Client: What makes this site a hard chemical problem for a small helical binder?

Consultant: The target, a cyclic nucleotide-binding domain-containing protein from a Nitrospinota bacterium, offers a mostly helical surface where greasy leucines and isoleucines lie among lysines and arginines. A binder must cover the grease without stranding the charges. Everything said here about structure and binding is a structure prediction model's expectation, not a measurement, and real binding may differ.

Client: These are the two chains, the target first.
Target: MRSIRVKKGDVVFAEGSISDAFYIILDGHFEISKLDSLGNKRLIGTLRPNEFFGEMGLITGESRTATVKALSHGELLIFSHDEFNDLLNKKPKFLRPILRVMAKRLSDSLPQAK
Starting binder, 85 residues: MNLSMIELLQIIVRILEIFLEAIRNARSKEDPIENLRDGRDLAKDQLEEFKEEKPDDEDAREVIDEMMEIIDDLTDKRVKKLRRQ

The predicted pose of the binder on its target:
Amino acid sequence: MRSIRVKKGDVVFAEGSISDAFYIILDGHFEISKLDSLGNKRLIGTLRPNEFFGEMGLITGESRTATVKALSHGELLIFSHDEFNDLLNKKPKFLRPILRVMAKRLSDSLPQAK
Amino acid sequence: MNLSMIELLQIIVRILEIFLEAIRNARSKEDPIENLRDGRDLAKDQLEEFKEEKPDDEDAREVIDEMMEIIDDLTDKRVKKLRRQ
Repeated sequence: MRSIRVKKGDVVFAEGSISDAFYIILDGHFEISKLDSLGNKRLIGTLRPNEFFGEMGLITGESRTATVKALSHGELLIFSHDEFNDLLNKKPKFLRPILRVMAKRLSDSLPQAK
Repeated sequence: MNLSMIELLQIIVRILEIFLEAIRNARSKEDPIENLRDGRDLAKDQLEEFKEEKPDDEDAREVIDEMMEIIDDLTDKRVKKLRRQ
């Protein structure tokens, strides 16, 4: 894996794009947002150092369900699909945090009126 | 060496989706806590069956055990939420 630097305002990935990478935040703050049915931006939340994102689509096979944008200068570790799989194989204890975040994110998206 | 970790996670996520459907159905049922606990039990039964298919795969068995714990934690948190409103 490798790291990249981002600047305030950089879009890491956009809603609807292909899910091809997993990210760990080394530094900076990031926002997660979606478009509502009227095309207006809805802030879902923010992410901080040591948090991660992008796991959902790699596991489910679906496109990005939200946009992630840098709110500050930052630094990200980037894992390709194969590197993410290799990370999980080499560090099985990392699976628990990933499963917990996935379960929370899936649970939070469920109610239909969800 | 058999399954990649992503393939293992895909199977476990499928089981998690069954549990999460029970959560969705609980909101539309007369006894949502009982329905939630039934969904938990169904998901854990399927995970236990999956674990029995992997007697020699310690990593898979550990991941399955972690998922059972996650389902228990989510159930406990959801029960607390339902009891408040």

Client: Take helix 1 of the binder. Is the L20N variant worth pursuing for binding?

Consultant: No, it is predicted to bind worse, so the start remains the parent. The model settles on no pose for either version, so there are no contacts to explain the result. One plausible reading is that a polar amide suits a greasy surface less well than leucine does.

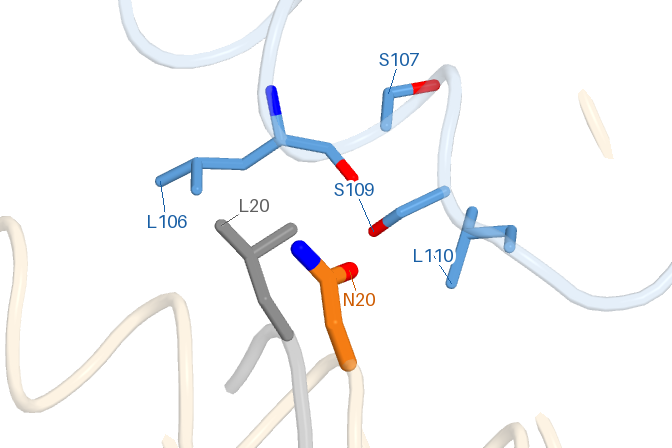
Close-up of L20N, with the old side chain in gray, the new one in orange and target residues L106, S107, S109 and L110 in blue. These views use one predicted model apiece and draw its polar contacts as dashes; the description keeps to bonds found in a majority of the models.

Client: Can M5Q + L9R + R27K + E66D be regarded as beneficial for engagement of the target? The first three are on helix 1, the last on helix 3.

Consultant: No, the group is predicted to be detrimental, and the parent stays. Again there is no reliable pose to read. Two greasy side chains become polar or charged, which may be the cost, but the four substitutions can't be separated.

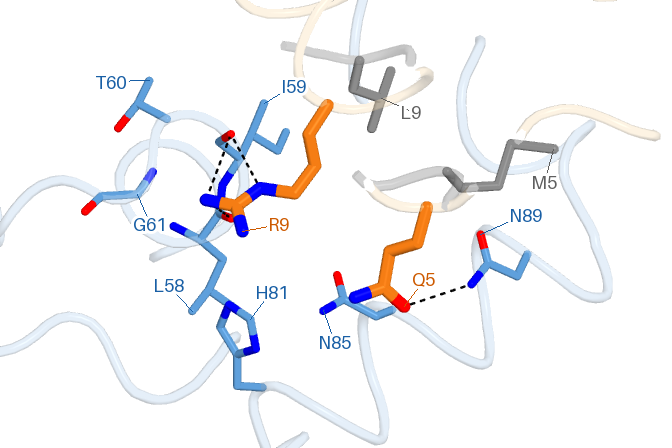
Close-up of M5Q and L9R near target residues L58, I59, T60, G61, H81, N85 and N89.

Client: Would the S4A + L9Q + L16T variant, all on helix 1, bind the target better or worse than the parent?

Consultant: Worse than the parent, by prediction, so none of it is kept. The pose is still unsettled. L9 and L16 both lose greasy surface, a likely handicap, though S4A came along with them and no single change can be blamed.

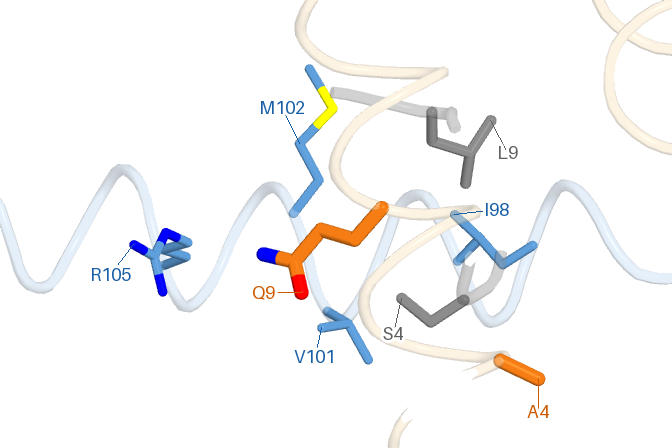
Close-up of S4A and L9Q, with the old binder laid onto the new pose, near target residues I98, V101, M102 and R105.

Client: Would E69D, on helix 3, help or hurt the interaction with the target?

Consultant: Neither, really: the prediction is about the same, and the parent is unchanged. Aspartate keeps the negative charge on a shorter side chain, which may be why so little changes. Without a dependable pose, that is only a guess.

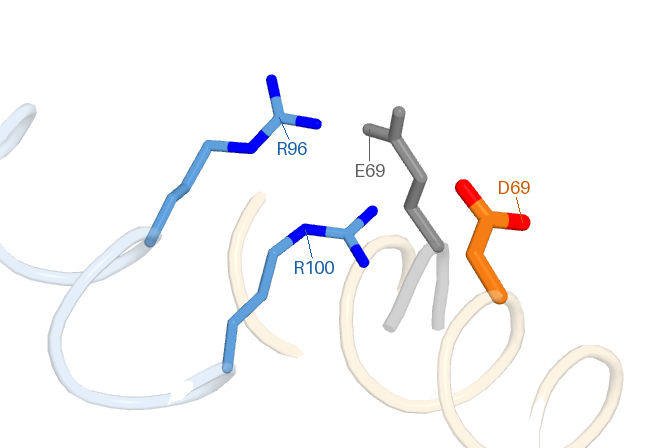
Close-up of E69D near target residues R96 and R100.

Client: Back on helix 1, is V13P worth pursuing for binding?

Consultant: No, it is predicted to bind worse, and V13 stays. No contacts can be read with confidence, but proline tends to disrupt a helix, and that is the probable reason.

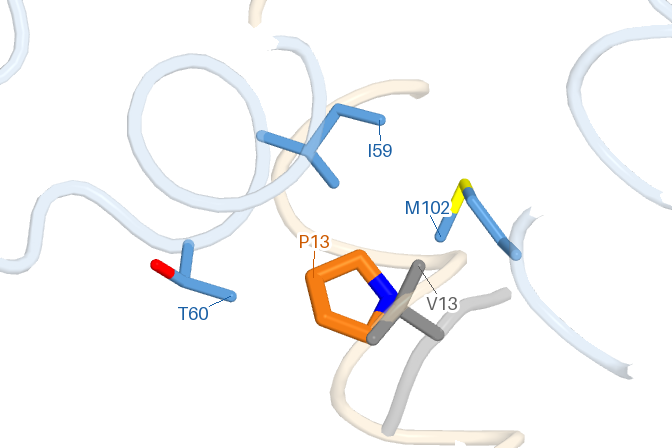
Close-up of V13P near target residues I59, T60 and M102.

Client: Can E17M, also on helix 1, be regarded as beneficial for engagement of the target?

Consultant: Yes, it is predicted to be beneficial, and it becomes part of the parent. E17 had no readable contacts; M17 makes only a glancing one with the target's L106. Swapping a charge for a greasy side chain fits that leucine, but so light a touch hardly accounts for the gain.

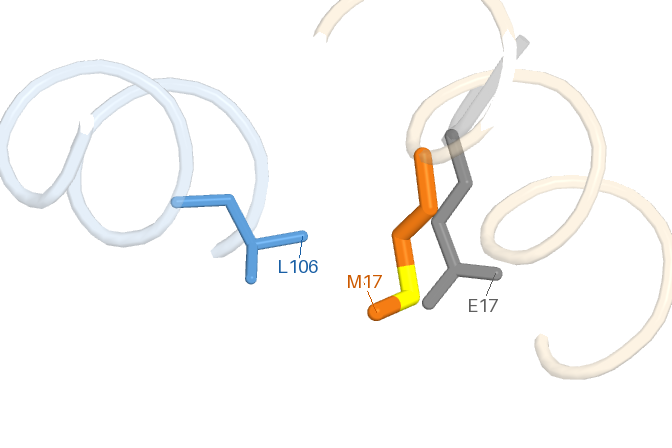
Close-up of E17M near target residue L106.

Client: Would the R78F variant, late in helix 3, bind the target better or worse than the parent?

Consultant: Far better, by prediction, and F78 is carried forward. R78 only brushed the target's Q112 and A113, whereas F78 packs against L110. An aromatic ring probably suits that leucine better than a charged side chain does. This substitution was made alone, so the predicted gain belongs to it.

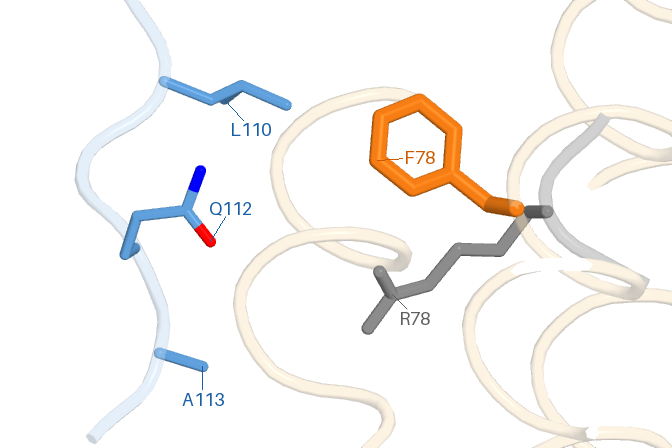
Close-up of R78F near target residues L110, Q112 and A113.

Client: Would V63N, in the middle of helix 3, help or hurt the interaction with the target?

Consultant: Hurt, and by a large margin in the prediction, so the parent keeps V63. Position 63 itself still packs on the target's L95. The losses are elsewhere: M5 leaves L95 and I12 leaves L99. The binder's D73 gains a salt bridge with R100, and R27 gains contacts with P111 and Q112. Those polar gains may not repay the lost greasy packing.

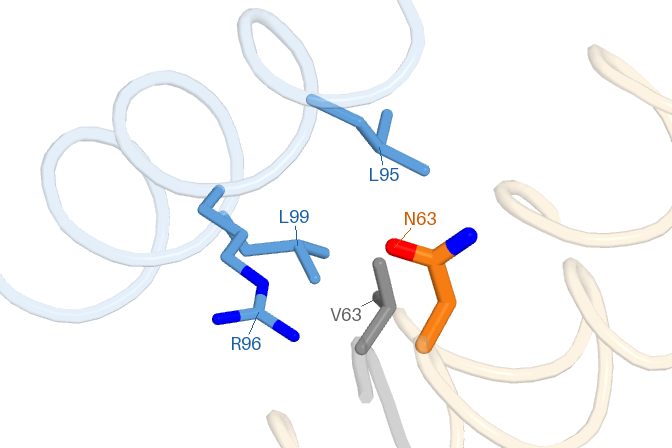
Close-up of V63N near target residues L95, R96 and L99.

Client: Is the S4R + I6L + R27M + V63N variant worth pursuing for binding?

Consultant: Yes, it is predicted to bind better, and all four substitutions join the parent. L6 moves from the target's F84 and N85 to N85 and L88, N63 now reaches L99 as well as L95, and the backbone of N2 gains hydrogen bonds to N85 and N89. R4 and M27 add little. Some contacts go, including E66 with R100 and I70 with A103. N63 looked harmful alone but sits in a favored group here, so its effect seems to depend on its partners. The contacts don't show which substitution matters.

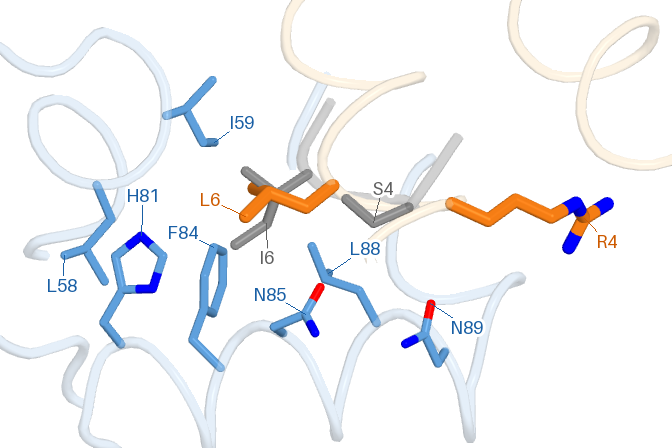
Close-up of S4R and I6L near target residues L58, I59, H81, F84, N85, L88 and N89.

Client: Can N2H + V13S + D59M + F78W be regarded as beneficial? N2 is in the loop before helix 1, V13 on helix 1, and the other two on helix 3.

Consultant: No, the group is predicted to be strongly detrimental, and the parent stands. The backbone at position 2 keeps its hydrogen bond to N89 but loses the one to N85. S13 keeps M102 but drops I59, as expected of a smaller, more polar side chain. M59 still packs on P92, and W78 holds L110 while adding a hydrogen bond to S107. The damage can't be pinned on any one of them.

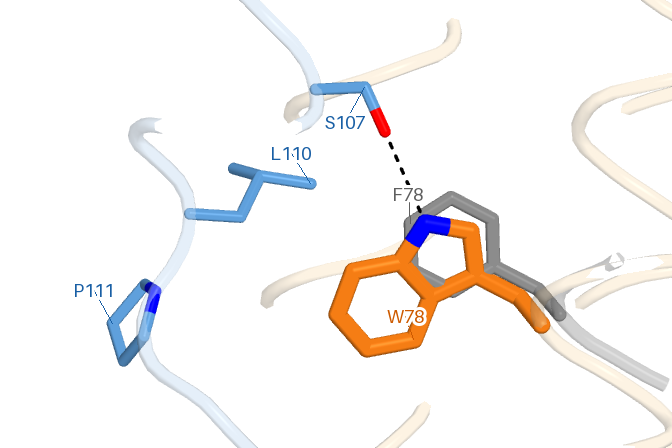
Close-up of F78W near target residues S107, L110 and P111.

Client: Would the M27F variant, near the end of helix 1, bind the target better or worse than the parent?

Consultant: Far worse, by prediction, so M27 remains. M27 makes no lasting contact, while F27 does pack on the target's A113. Yet L6 loses L88, Q10 loses I59 and N63 loses L99. The bulky ring may gain a minor contact at the expense of better ones.

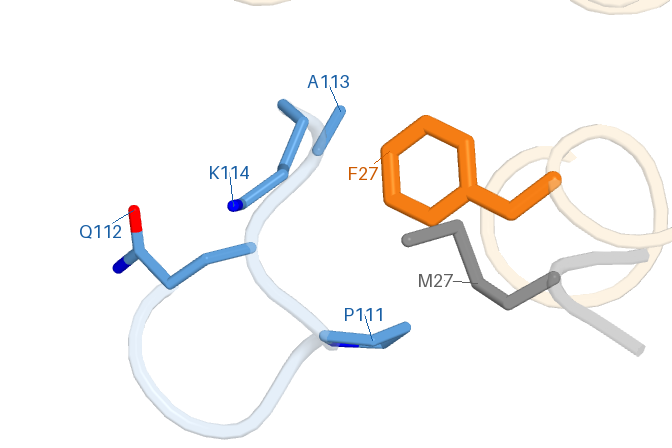
Close-up of M27F near target residues P111, Q112, A113 and K114.

Client: Would N2P + L3I + K81E help or hurt? That is two loop positions and one late in helix 3.

Consultant: Hurt, according to the prediction, and the parent is kept. P2 retains the backbone hydrogen bond to N89 but not the one to N85, and proline is a doubtful choice where the backbone does the bonding. I3 packs more fully on N85, while E81 gives up K81's faint contact with Q112. The three effects remain entangled.

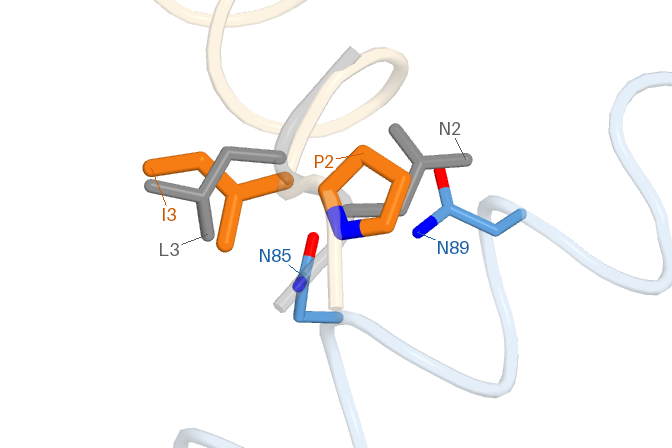
Close-up of N2P and L3I near target residues N85 and N89.

Client: Is the L6F + E66L + L82I variant, with one substitution on helix 1 and two on helix 3, worth pursuing for binding?

Consultant: Yes, it is predicted to bind better, and all three are carried forward. F6 reaches L58, I59, H81, F84 and L88, where L6 had only N85 and L88. L66 gives up E66's salt bridges with R96 and R100 and packs on R96 and L99 instead. Position 82 has no lasting contact either way. The larger ring at 6 plausibly covers more greasy surface, but the group doesn't prove it is the cause.

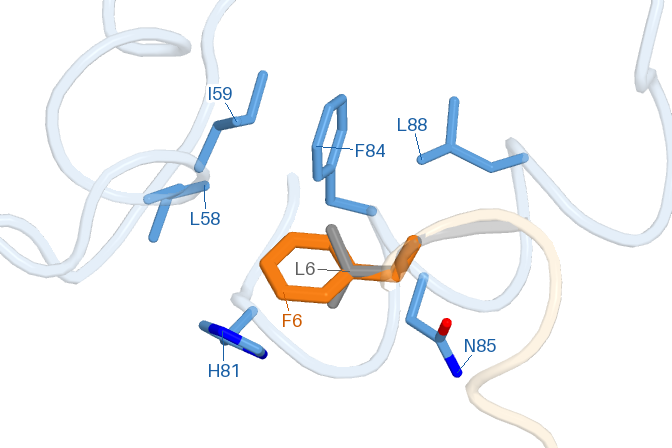
Close-up of L6F near target residues L58, I59, H81, F84, N85 and L88.

Client: Can M1Q + N2T + L3H + I70W be regarded as beneficial? The first three are in the loop, the last on helix 3.

Consultant: No, the group is predicted to be strongly detrimental, and the parent is unchanged. Q1 loses M1's packing on D82, and T2 loses both the backbone bond to N85 and the packing on N89. H3 gains packing on N85. W70 trades L99 and R100 for A103, perhaps because it is too bulky for the old spot. Which loss weighs most is unknown.

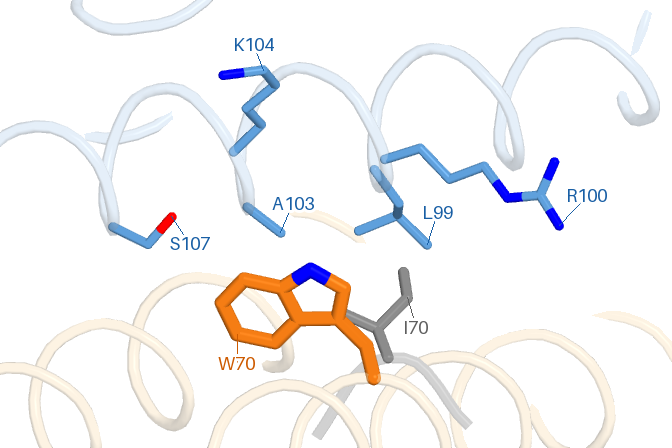
Close-up of I70W near target residues L99, R100, A103, K104 and S107.

Client: Would the L3I + V13Y + I18K variant bind the target better or worse than the parent? L3 is in the loop, the others on helix 1.

Consultant: Neither; the prediction is about the same, so the parent stays. Y13 keeps I59 and M102 and adds M56, T60 and L106, as a larger side chain might. Meanwhile M5 loses L95 and L9 loses L99. Position 18 touches nothing lasting before or after. Gains and losses may simply offset each other.

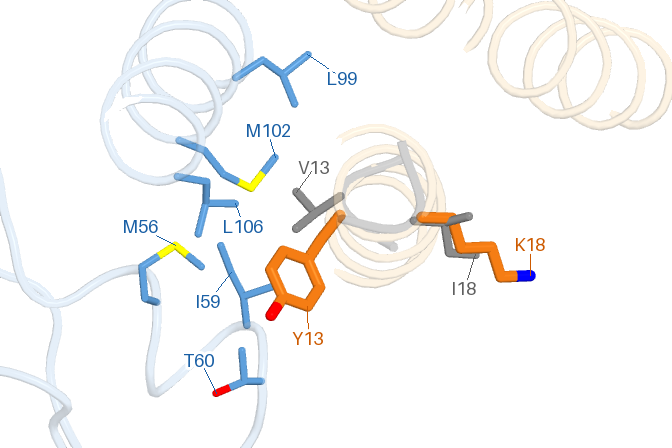
Close-up of V13Y and I18K near target residues M56, I59, T60, L99, M102 and L106.

Client: Would M1V + N2S + L66S + I70L help or hurt, with two substitutions in the loop and two on helix 3?

Consultant: Hurt, and severely, by prediction; none is adopted. V1 loses D82. S2 keeps both backbone hydrogen bonds but not the packing on N89. S66 swaps its packing on R96 and L99 for a hydrogen bond to R96, and L70 keeps I70's contacts. Less greasy cover at 66 may contribute, but the group hides each share.

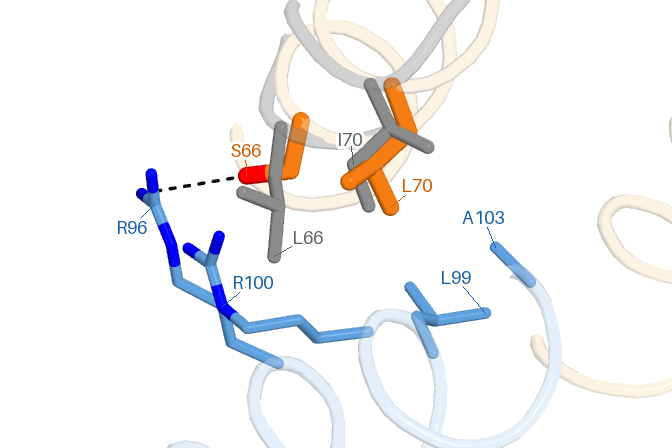
Close-up of L66S and I70L near target residues R96, L99, R100 and A103.

Client: Which design is the overall best, then?

Consultant: The parent that came out of L6F + E66L + L82I. It is predicted to bind far better than the start, in a pose the model is confident about. It carries S4R, I6F, E17M, R27M, V63N, E66L, R78F and L82I.
Best design: MNLRMFELLQIIVRILMIFLEAIRNAMSKEDPIENLRDGRDLAKDQLEEFKEEKPDDEDARENIDLMMEIIDDLTDKFVKKIRRQ

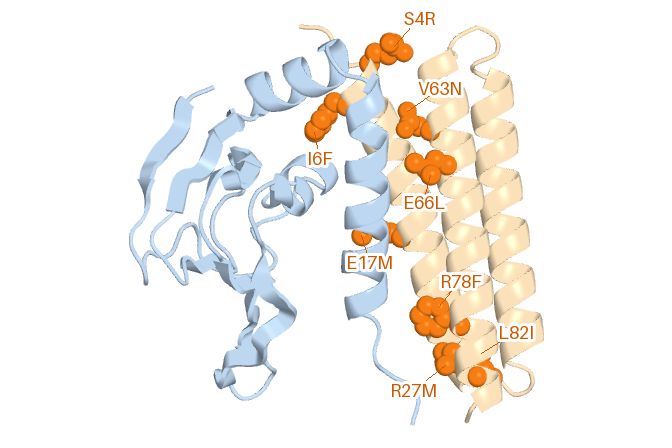
The whole final complex, with the target in pale blue, the binder in pale orange and the side chains that differ from the start as orange spheres.

Client: What does this target want from a binder?

Consultant: The predictions favor a greasy face on helix 1: M5, F6, L9, I12, V13, L16, L20 and I23 cover a strip running from L58 and I59 through L99 to L110. Polar replacements at 5, 9, 13, 16 and 20 all appear in disfavored designs, though only L20N was tested alone. Position 13 seems to tolerate tyrosine, but not proline.

On helix 3, L66, M67 and I70 gather around L99, and F78 meets L110. F78 has the clearest support, since its gain was isolated. Around this core, E62 forms a salt bridge with K93, a sensible use of charge. In the loop, M1 packs on D82, and N2 bonds through its backbone to N85 and N89; every group that altered N2 fared worse, always in company with other substitutions.

The predictions advise against proline within helix 1 and against a bulky ring at 27. Tryptophan at 70 or 78 is suspect but unproven. N63 deserves caution: it is disfavored alone and accepted only with partners. And M17 helped when tested alone, yet shows no lasting contact in the final pose, so its benefit remains unexplained.